Side chains at an antibody interface with a Pedobacter YopX domain protein

The starting design is an antibody Fv that sits across strands and loops of a YopX protein domain-containing protein from Pedobacter. Every structure and outcome here comes from computation, and none from measurement.

The target sequence, possibly one domain of the protein: MMKLTGKIILKPFATGSKSDHDAVYLETATGDYLLQQKEDNPFECSNLESFAGKNVTVEGELTDYLFIANGVTEVE

The starting design: VH: QVQLVQSGAEVKKPGASVKVSCKAFGYAFLGNLIHWVRQAPGQGLEWVGWIYGLSGYTNYAQKFQGRVTMTRDTSISTAYMELSRLRSDDTAVYYCARQRLYGTYLDIWGQGTMVTVSS VL: DIQMTQSPSSVSASVGDRVTIACRASESIGNNLNWYQQRPGKAPQLLIYAASTLQSGVPSRFSGSGSGTDFTLTINSLQPEDFATYYCQQDDDDPLTFGGGTKLEIK

A model of the two together, with the target as the first chain:
């Protein structure tokens, strides 16, 4: 298990298509990582969208450009 | 060095099932989709469906709903497509192809698996 | 389902020629249109995505244009290695659908 701290941001995906939605990223000092939970549908916005604009610590696995989040905690 | 390597050709009788594998190399399997697309001899391309490496969610073309099952084994970075109740018009080359989560296009294709259904 | 109509079904041309291939969608798909090249006996390969963006490694003689329902693929200076079948494909909505293909034969 790995922890990263950063800001949840939204980026548009498939703009103008019937799959149009916002993808959820963790913005960190070293780069932006796509966030998904194990249960997420790849063509629907993640439930992590509720953290948009907030600083968080995510716990999970980093693989390539994707962080698989098992837990998210808001940073005060 | 990114590639998809598929299982070998299969010859089946009508009514049987076939299971084709697609092993991923050189990229993180979990963060990507695998699509299955088939091509009957001398014909065009027909989409069968996709599976998401991380969640295992699937979406199948209506034509195949009830006959196709897509699965994956994340420990060996491998996707599978099983097609049941085979008939002669299922004779085709079956391709797997990758979609990254950044886009909706198919950027890496496997070499194809010929499935022949004959009596 | 979104129907993709591709024309012509085949074309013969000489090295150095300019070739255009048309693709029409049955409803607007924005720029959600991809082009693939399939050489005989080989898997398809991505050429162009988002109607006009060349995939990495694709020669600049290939170009794509169009939006909405009408799209074209252009090969500006045909080379011998361009002998192949070309497919358009929409990724606006599932099911993904392909055009019928255009077989390019080089004289």
């Amino acid at each position: 298990m790995m922890k990263l701290t950063g800001k949840i941001i939204l980026k548009p995906f498939a703009t103008g298509s019937k799959s149009d939605h916002d993808a959820v990223y963790l913005e960190t000092a070293t780069g932006d990582y796509l966030l998904q939970q194990k249960e997420d549908n790849p063509f629907e916005c993640s439930n992590l969208e509720s953290f948009a604009g907030k600083n968080v610590t995510v716990e999970g696995e980093l693989t390539d450009y994707l962080f698989i989040a098992n837990g998210v905690t808001e940073v005060e | 060095q990114v590639q998809l390597v598929q299982s070998g050709a299969e010859v089946k009788k009508p009514g049987a099932s076939v299971k084709v594998s697609c092993k991923a190399f050189g990229y993180a399997f979990l963060g990507n989709l695998i699509h299955w697309v088939r091509q009957a001899p001398g014909q065009g391309l027909e989409w069968v469906g996709w599976i998401y490496g991380l969640s295992g969610y699937t979406n199948y073309a209506q034509k195949f709903q009830g006959r196709v099952t897509m699965t994956r084994d994340t420990s060996i970075s491998t996707a599978y497509m099983e097609l049941s109740r085979l008939r002669s018009d299922d004779t085709a080359v079956y391709y797997c192809a990758r979609q990254r989560l950044y886009g909706t296009y198919l950027d890496i294709w496997g070499q194809g698996t010929m499935v022949t259904v004959s009596s | 389902d979104i129907q993709m109509t591709q024309s012509p079904s085949s074309v013969s041309a000489s090295v150095g020629d300019r070739v255009t291939i048309a693709c029409r969608a049955s409803e607007s798909i924005g720029n959600n249109l991809n082009w693939y090249q399939q050489r005989p006996g080989k898997a398809p390969q991505l050429l162009i995505y988002a109607a006009s963006t060349l995939q990495s490694g694709v020669p600049s003689r290939f170009s794509g244009s169009g939006s909405g329902t009408d799209f074209t693929l252009t090969i500006n200076s045909l080379q011998p290695e361009d002998f192949a079948t070309y497919y358009c494909q929409q990724d606006d909505d599932d099911p993904l659908t392909f055009g019928g293909g255009t077989k390019l034969e080089i004289k």

The prefixes H: and L: mark the antibody's heavy and light chains, each numbered sequentially, and residues without a prefix belong to the target.

The heavy chain makes most of the interface. Its first binding loop, CDR-H1, meets T63, Y65 and I68, while H:L33 and H:W50 cover F43. CDR-H2 follows the stretch from Q36 to P42, and CDR-H3 reaches L34, P42 and Y65. On the light chain, L:E27 and L:D93 form salt bridges with K18. Each candidate is made from, and compared with, the best design so far, called the parent.

Candidate 1 carries H:G31P in CDR-H1, where the glycine makes a backbone hydrogen bond to Y65. Predicted binding is about the same, so the parent stays. Proline keeps the bond and lays its ring against T63, Y65 and L66, but H:A28 loses T63 and H:L30 loses I68. The gains and losses may cancel.

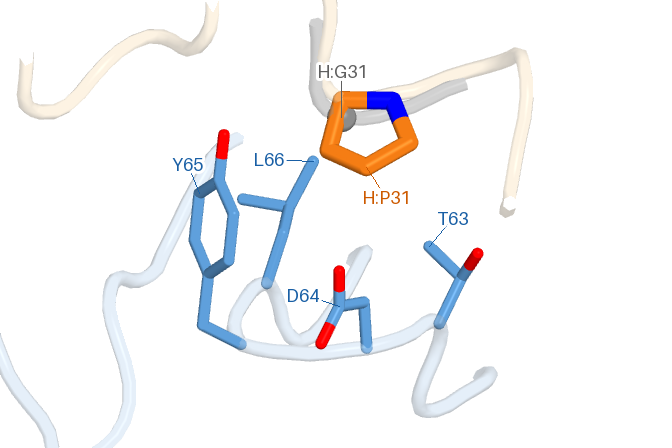
H:G31P is shown with the old residue in gray, the new side chain in orange and target residues T63, D64, Y65 and L66 in blue. Throughout, dashed lines are the polar contacts of just the one model drawn; the text goes by what most predictions agree on, which may be fewer bonds.

Candidate 2 makes the substitution H:Y102I in CDR-H3, replacing a tyrosine that rests against Y65. Predicted binding is far stronger, and this becomes the parent. Isoleucine touches the same residue, so the contacts alone do not explain the gain. A compact, branched hydrocarbon may fit beside the target's ring more easily than a second tyrosine does.

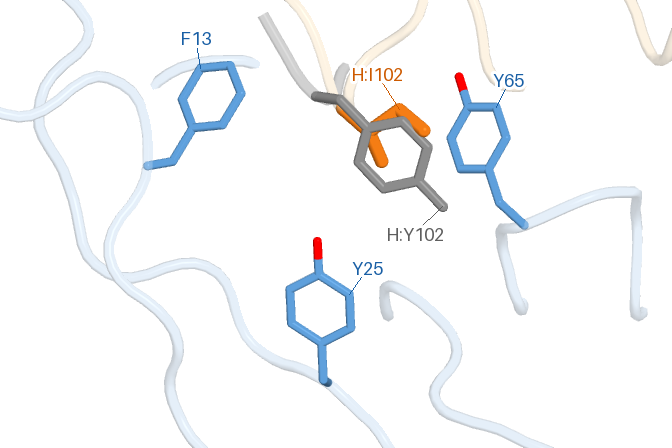
H:Y102I is shown with target residues F13, Y25 and Y65.

Candidate 3 combines H:G31P with H:G103E in CDR-H3. The first glycine bonds to Y65 through its backbone, and the second only grazes F13. The pair gives stronger predicted binding, and both substitutions are carried forward. Proline again meets T63, Y65 and L66, and H:L101 gains contact with F13 and P42, while the glutamate has no lasting partner. Proline's earlier neutral result hints at an indirect role for the glutamate, perhaps in loop shape, but the parent has changed since then, so neither can take sole credit.

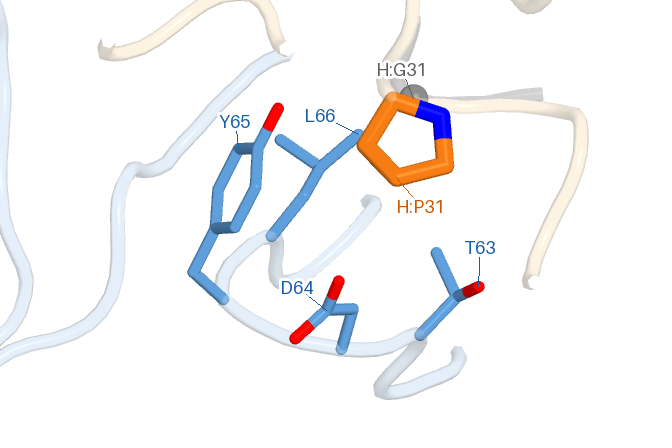
H:G31P is shown beside target residues T63, D64, Y65 and L66.

Candidate 4 introduces L:D94F and L:L96W in CDR-L3, where neither old residue holds a steady target contact. Predicted binding is stronger, and both join the parent. The new rings each reach F43, although H:S55 loses its hydrogen bond to the D40 backbone. Enclosing the target's phenylalanine with aromatic side chains plausibly buries more nonpolar surface, but each ring's share is unknown.

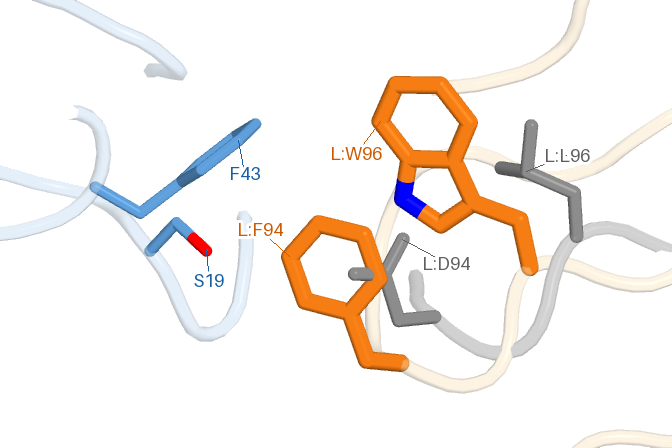
L:D94F and L:L96W are shown with target residues S19 and F43.

Candidate 5 pairs H:Y52F in CDR-H2 with L:N32P in CDR-L1. The tyrosine hydrogen-bonds to Q36 and leans on P42, while the asparagine skims T15, G16 and S17. There is little change in predicted binding, and the parent is kept. Phenylalanine retains P42 but lacks the hydroxyl for Q36, and proline settles against G16 and S17. Either that hydrogen bond matters little or the new packing offsets its loss.

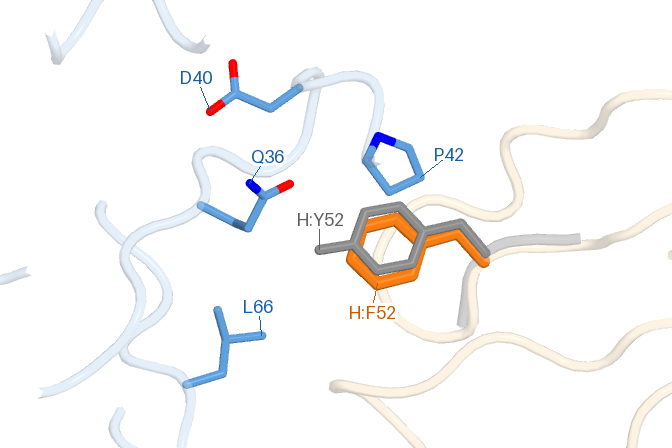
H:Y52F is shown among target residues Q36, D40, P42 and L66.

Candidate 6 carries H:Q99V in CDR-H3 and L:D92H in CDR-L3. The glutamine brushes F13 and F43. The aspartate touches S17 and holds K18 through both a salt bridge and a hydrogen bond between backbones. Predicted binding is weaker. Valine makes no steady contact. Histidine keeps the backbone bond and adds a bond to the G16 backbone, but K18 loses its salt bridges to this position and to L:E27. Poorer charge pairing is a likely cause, though the valine may contribute.

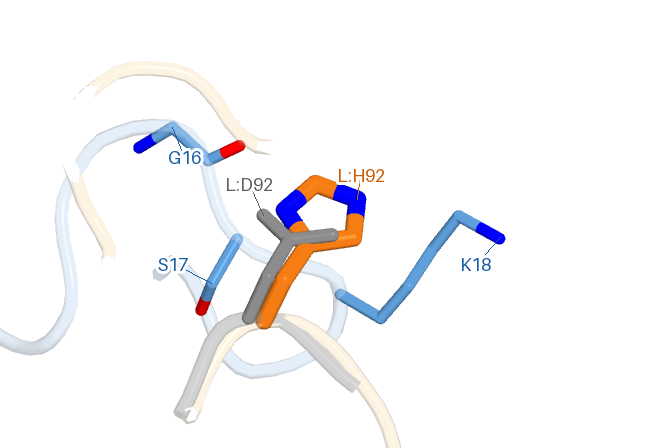
L:D92H is shown with target residues G16, S17 and K18.

Candidate 7 tests H:Y52L and H:Q99T, replacing the tyrosine at Q36 and P42 and the glutamine near F13 and F43. The result is weaker predicted binding. Neither new side chain keeps hold of the target, and H:L33 also loses P42. Since phenylalanine preserves the P42 contact and leucine does not, a flat ring may be what this site needs, although the threonine's effect cannot be separated.

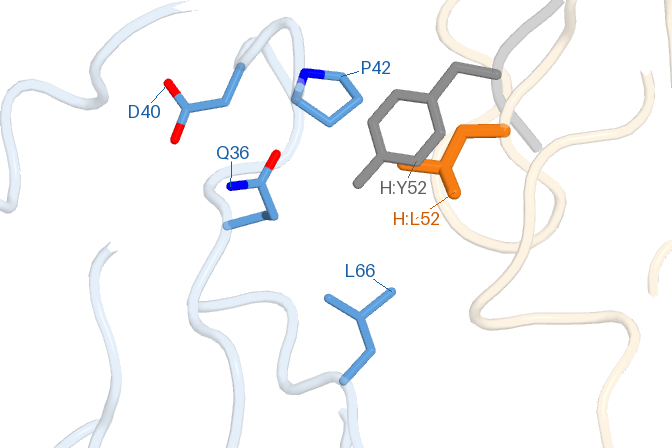
H:Y52L is shown with target residues Q36, D40, P42 and L66.

Candidate 8 has H:L54Q in CDR-H2 and H:I102V in CDR-H3. The leucine lies against K38 and I68, and the isoleucine against Y65. Binding is predicted to be weaker. Glutamine touches L66 and I68, valine still touches Y65, and H:N32 loses its hydrogen bond to Y65. A polar amide may suit those nonpolar strand residues poorly, and the shorter valine may fill its space less well.

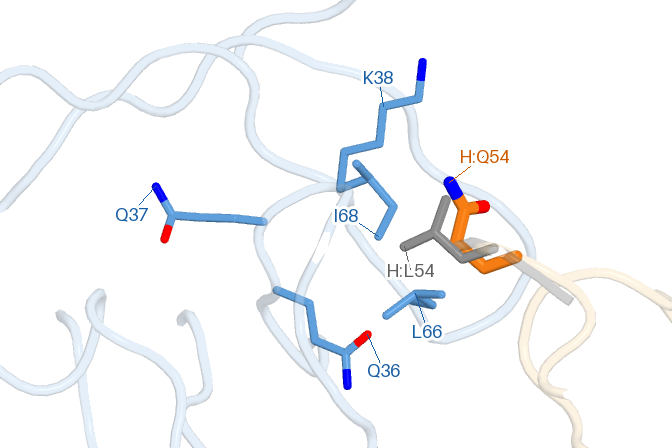
H:L54Q is shown with target residues Q36, Q37, K38, L66 and I68.

Candidate 9 changes CDR-L3 with L:D92N and L:F94V, where the aspartate engages S17 and K18 and the phenylalanine meets F43. Predicted binding weakens. Asparagine only skims the loop from G16 to K18, and valine falls short of F43. Losing both a charge pair and a ring contact apparently outweighs a new salt bridge between H:R100 and D64.

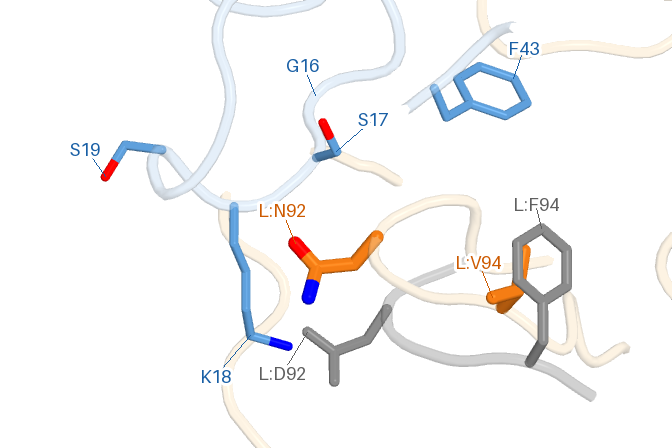
L:D92N and L:F94V are shown with target residues G16, S17, K18, S19 and F43.

Candidate 10 makes the single substitution H:L30F in CDR-H1, where the leucine lightly touches T63 and I68. Predicted binding is weaker. Phenylalanine rests on I68 and H:L101 gains L66, so the contacts do not account for the decline. The larger ring may carry a cost in crowding or loop strain.

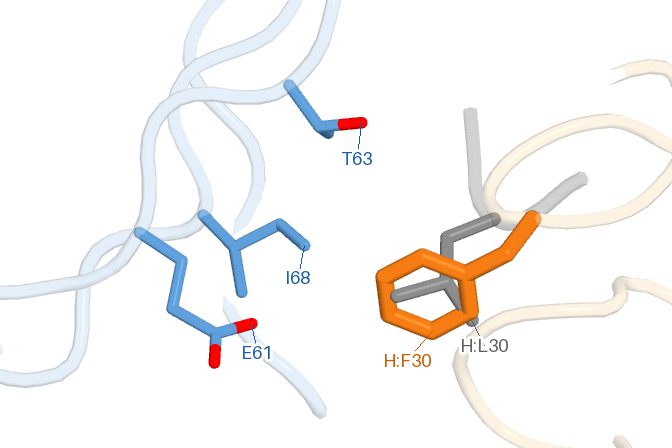
H:L30F is shown beside target residues E61, T63 and I68.

Candidate 11 alters CDR-H2 with H:L54D and H:Y57S. The leucine contacts K38 and I68, while the tyrosine lies against N41 and hydrogen-bonds to it. Together they give weaker predicted binding. Aspartate stays beside I68 without forming a salt bridge to K38, and serine has no steady contact. A charge is probably costly against this nonpolar surface, and the loss of the tyrosine's reach may add to the penalty.

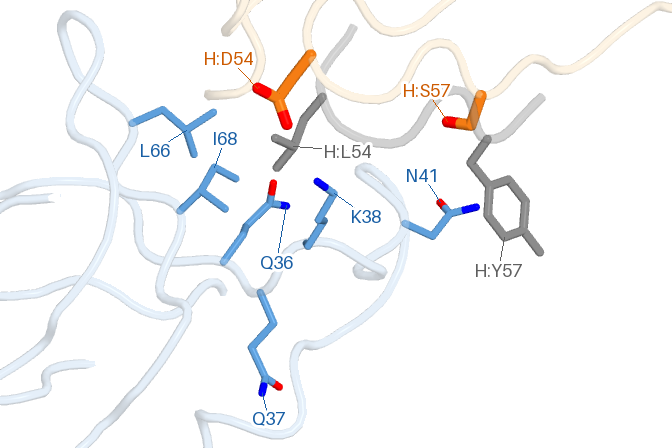
H:L54D and H:Y57S are shown with target residues including K38, N41, L66 and I68.

Candidate 12 combines H:P31A with H:L54V. The proline contacts T63, Y65 and L66, and the leucine K38 and I68. Predicted binding is essentially unchanged, and the parent remains candidate 4. Alanine gives up T63 but keeps Y65, L66 and the backbone hydrogen bond, while valine retains the leucine's partners. Both sites seem to tolerate a smaller side chain that stays nonpolar.

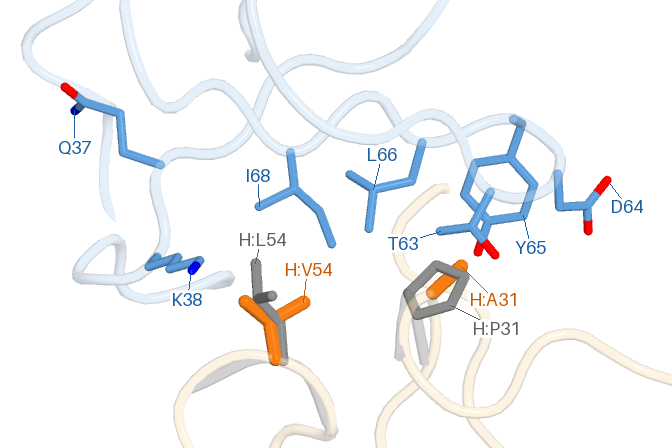
H:P31A and H:L54V are shown with target residues including K38, T63, Y65, L66 and I68.

Candidate 13 pairs H:P31A with L:F94D, replacing the same proline and the ring that meets F43. Here predicted binding is weaker. Alanine behaves as before, but aspartate has no stable contact, L:W96 also loses F43, and L:D92 loses its salt bridge to K18. Because alanine is tolerated in candidate 12, the missing phenylalanine is the likelier cause.

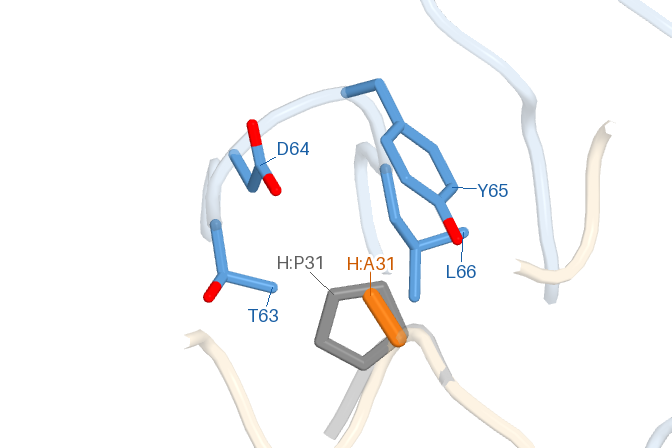
H:P31A is shown with target residues T63, D64, Y65 and L66.

Candidate 14 carries H:R100L in CDR-H3 and L:E27A in CDR-L1. The arginine lies against Y65, and the glutamate forms a salt bridge with K18. Predicted binding is far weaker. Leucine hardly reaches Y65, and alanine has no steady contact. The backbone bond from H:P31 to Y65 also disappears, as does the contact between L:W96 and F43. Disturbing several parts of the interface at once may explain the size of the drop.

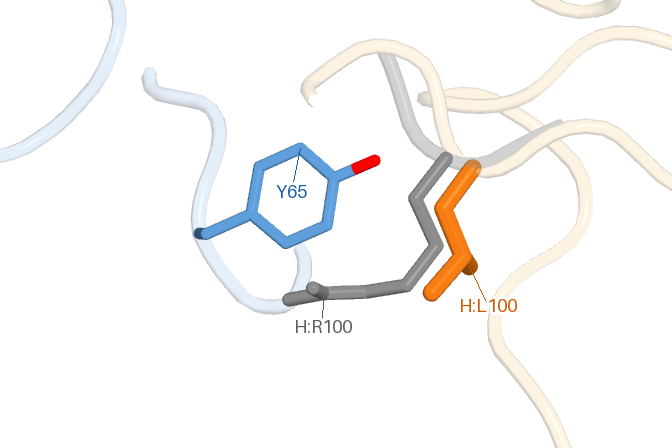
H:R100L is shown with target residue Y65.

Candidate 15 introduces H:T104L in CDR-H3 and L:F94Y in CDR-L3, where the threonine touches F13 and the phenylalanine F43. The combination has weaker predicted binding. Leucine covers F13 and A14, but tyrosine only grazes S19 and F43, and L:W96 loses F43. The added hydroxyl may keep the ring from seating well, though the two substitutions are not tested apart.

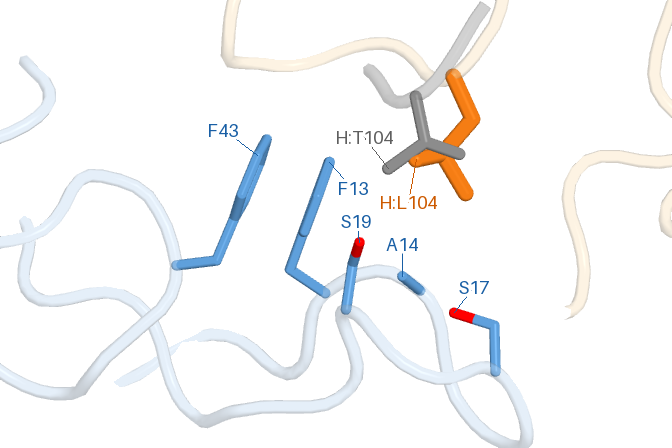
H:T104L is shown with target residues F13, A14, S17, S19 and F43.

Candidate 16 tests H:P31T and L:D92Q, replacing the proline at T63, Y65 and L66 and the aspartate at S17 and K18. Binding is predicted to be much weaker. Threonine keeps T63, L66 and the backbone bond to Y65, but no longer packs against that tyrosine. Glutamine bonds to the backbones of G16 and K18 but cannot form a salt bridge, although L:D93 gains one with K18. As in candidates 6 and 9, a negative charge at position 92 itself may matter, and the polar, branched threonine could add a cost of its own.

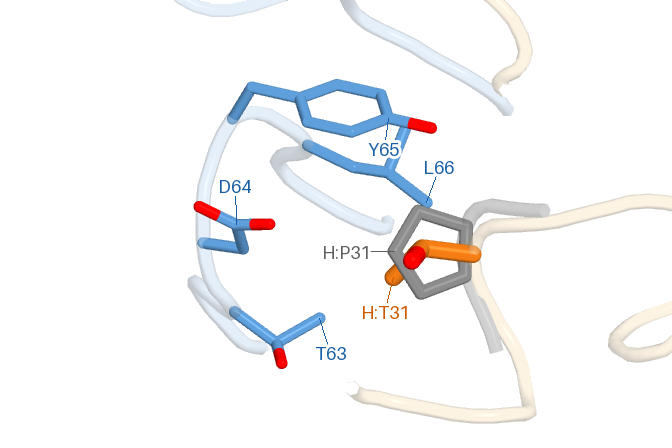
H:P31T is shown among target residues T63, D64, Y65 and L66.

Candidate 17 combines H:S55N in CDR-H2 with H:T104L. The serine makes only glancing contact with K38 and D40, and the threonine touches F13. Predicted binding is stronger, and both substitutions are kept. Asparagine hydrogen-bonds to the backbones of K38 and D40, and leucine again covers F13 and A14, although H:L54 loses K38 and L:W96 loses F43. The longer amide probably reaches backbone groups more readily than serine. Leucine appears in both a weaker and a stronger candidate by prediction, so its own contribution remains uncertain.

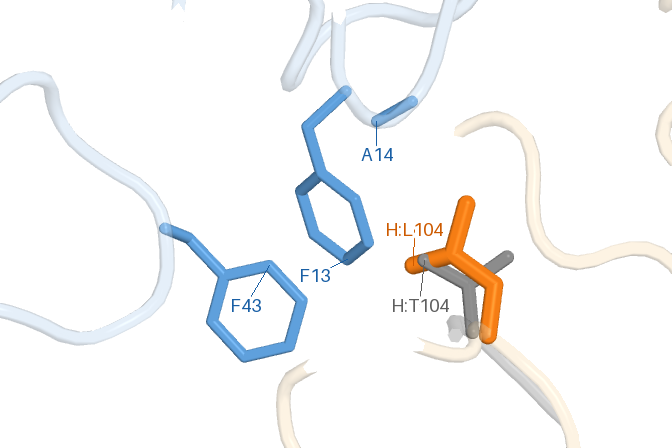
H:T104L is shown beside target residues F13, A14 and F43.

Candidate 17 ranks highest in the series, with far stronger predicted binding than the start and a confidently modelled interface. It carries H:G31P, H:S55N, H:Y102I, H:G103E, H:T104L, L:D94F and L:L96W.

Its sequence is: VH: QVQLVQSGAEVKKPGASVKVSCKAFGYAFLPNLIHWVRQAPGQGLEWVGWIYGLNGYTNYAQKFQGRVTMTRDTSISTAYMELSRLRSDDTAVYYCARQRLIELYLDIWGQGTMVTVSS VL: DIQMTQSPSSVSASVGDRVTIACRASESIGNNLNWYQQRPGKAPQLLIYAASTLQSGVPSRFSGSGSGTDFTLTINSLQPEDFATYYCQQDDDFPWTFGGGTKLEIK

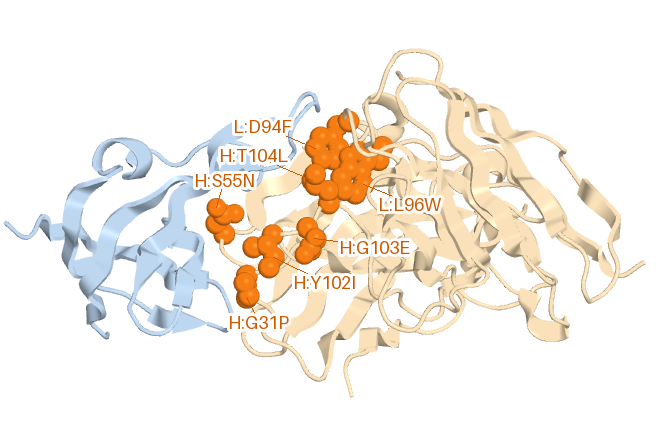
The whole final complex is shown with the target in pale blue, the binder in pale orange and the side chains that differ from the start as orange spheres.

The predictions favor a binder that fits closely around Y65, covers P42 and F43, and offers negative charge to K18. At Y65, the clearest preference is for H:I102 over tyrosine, the only gain traced to a single substitution. It sits alongside H:R100 and the backbone hydrogen bonds of H:L101 and H:P31, where glycine or alanine also seems tolerable. Around P42 and F43, the favored designs use H:L33, H:W50, an aromatic ring at heavy position 52 and L:F94. At K18 they keep the acidic L:E27 and L:D92.

Elsewhere, the predictions favor leucine or valine at heavy position 54 against I68, H:N55 and H:Y57 along the loop from K38 to N41, and, in that company, H:L104 over F13 and A14. They argue against phenylalanine at heavy position 30, polar or charged groups at heavy position 54, removing the acids near K18, and exchanging L:F94 for valine, aspartate or even tyrosine. Most of these preferences rest on paired substitutions, so they are firmer as a picture of the whole interface than as rules for single residues.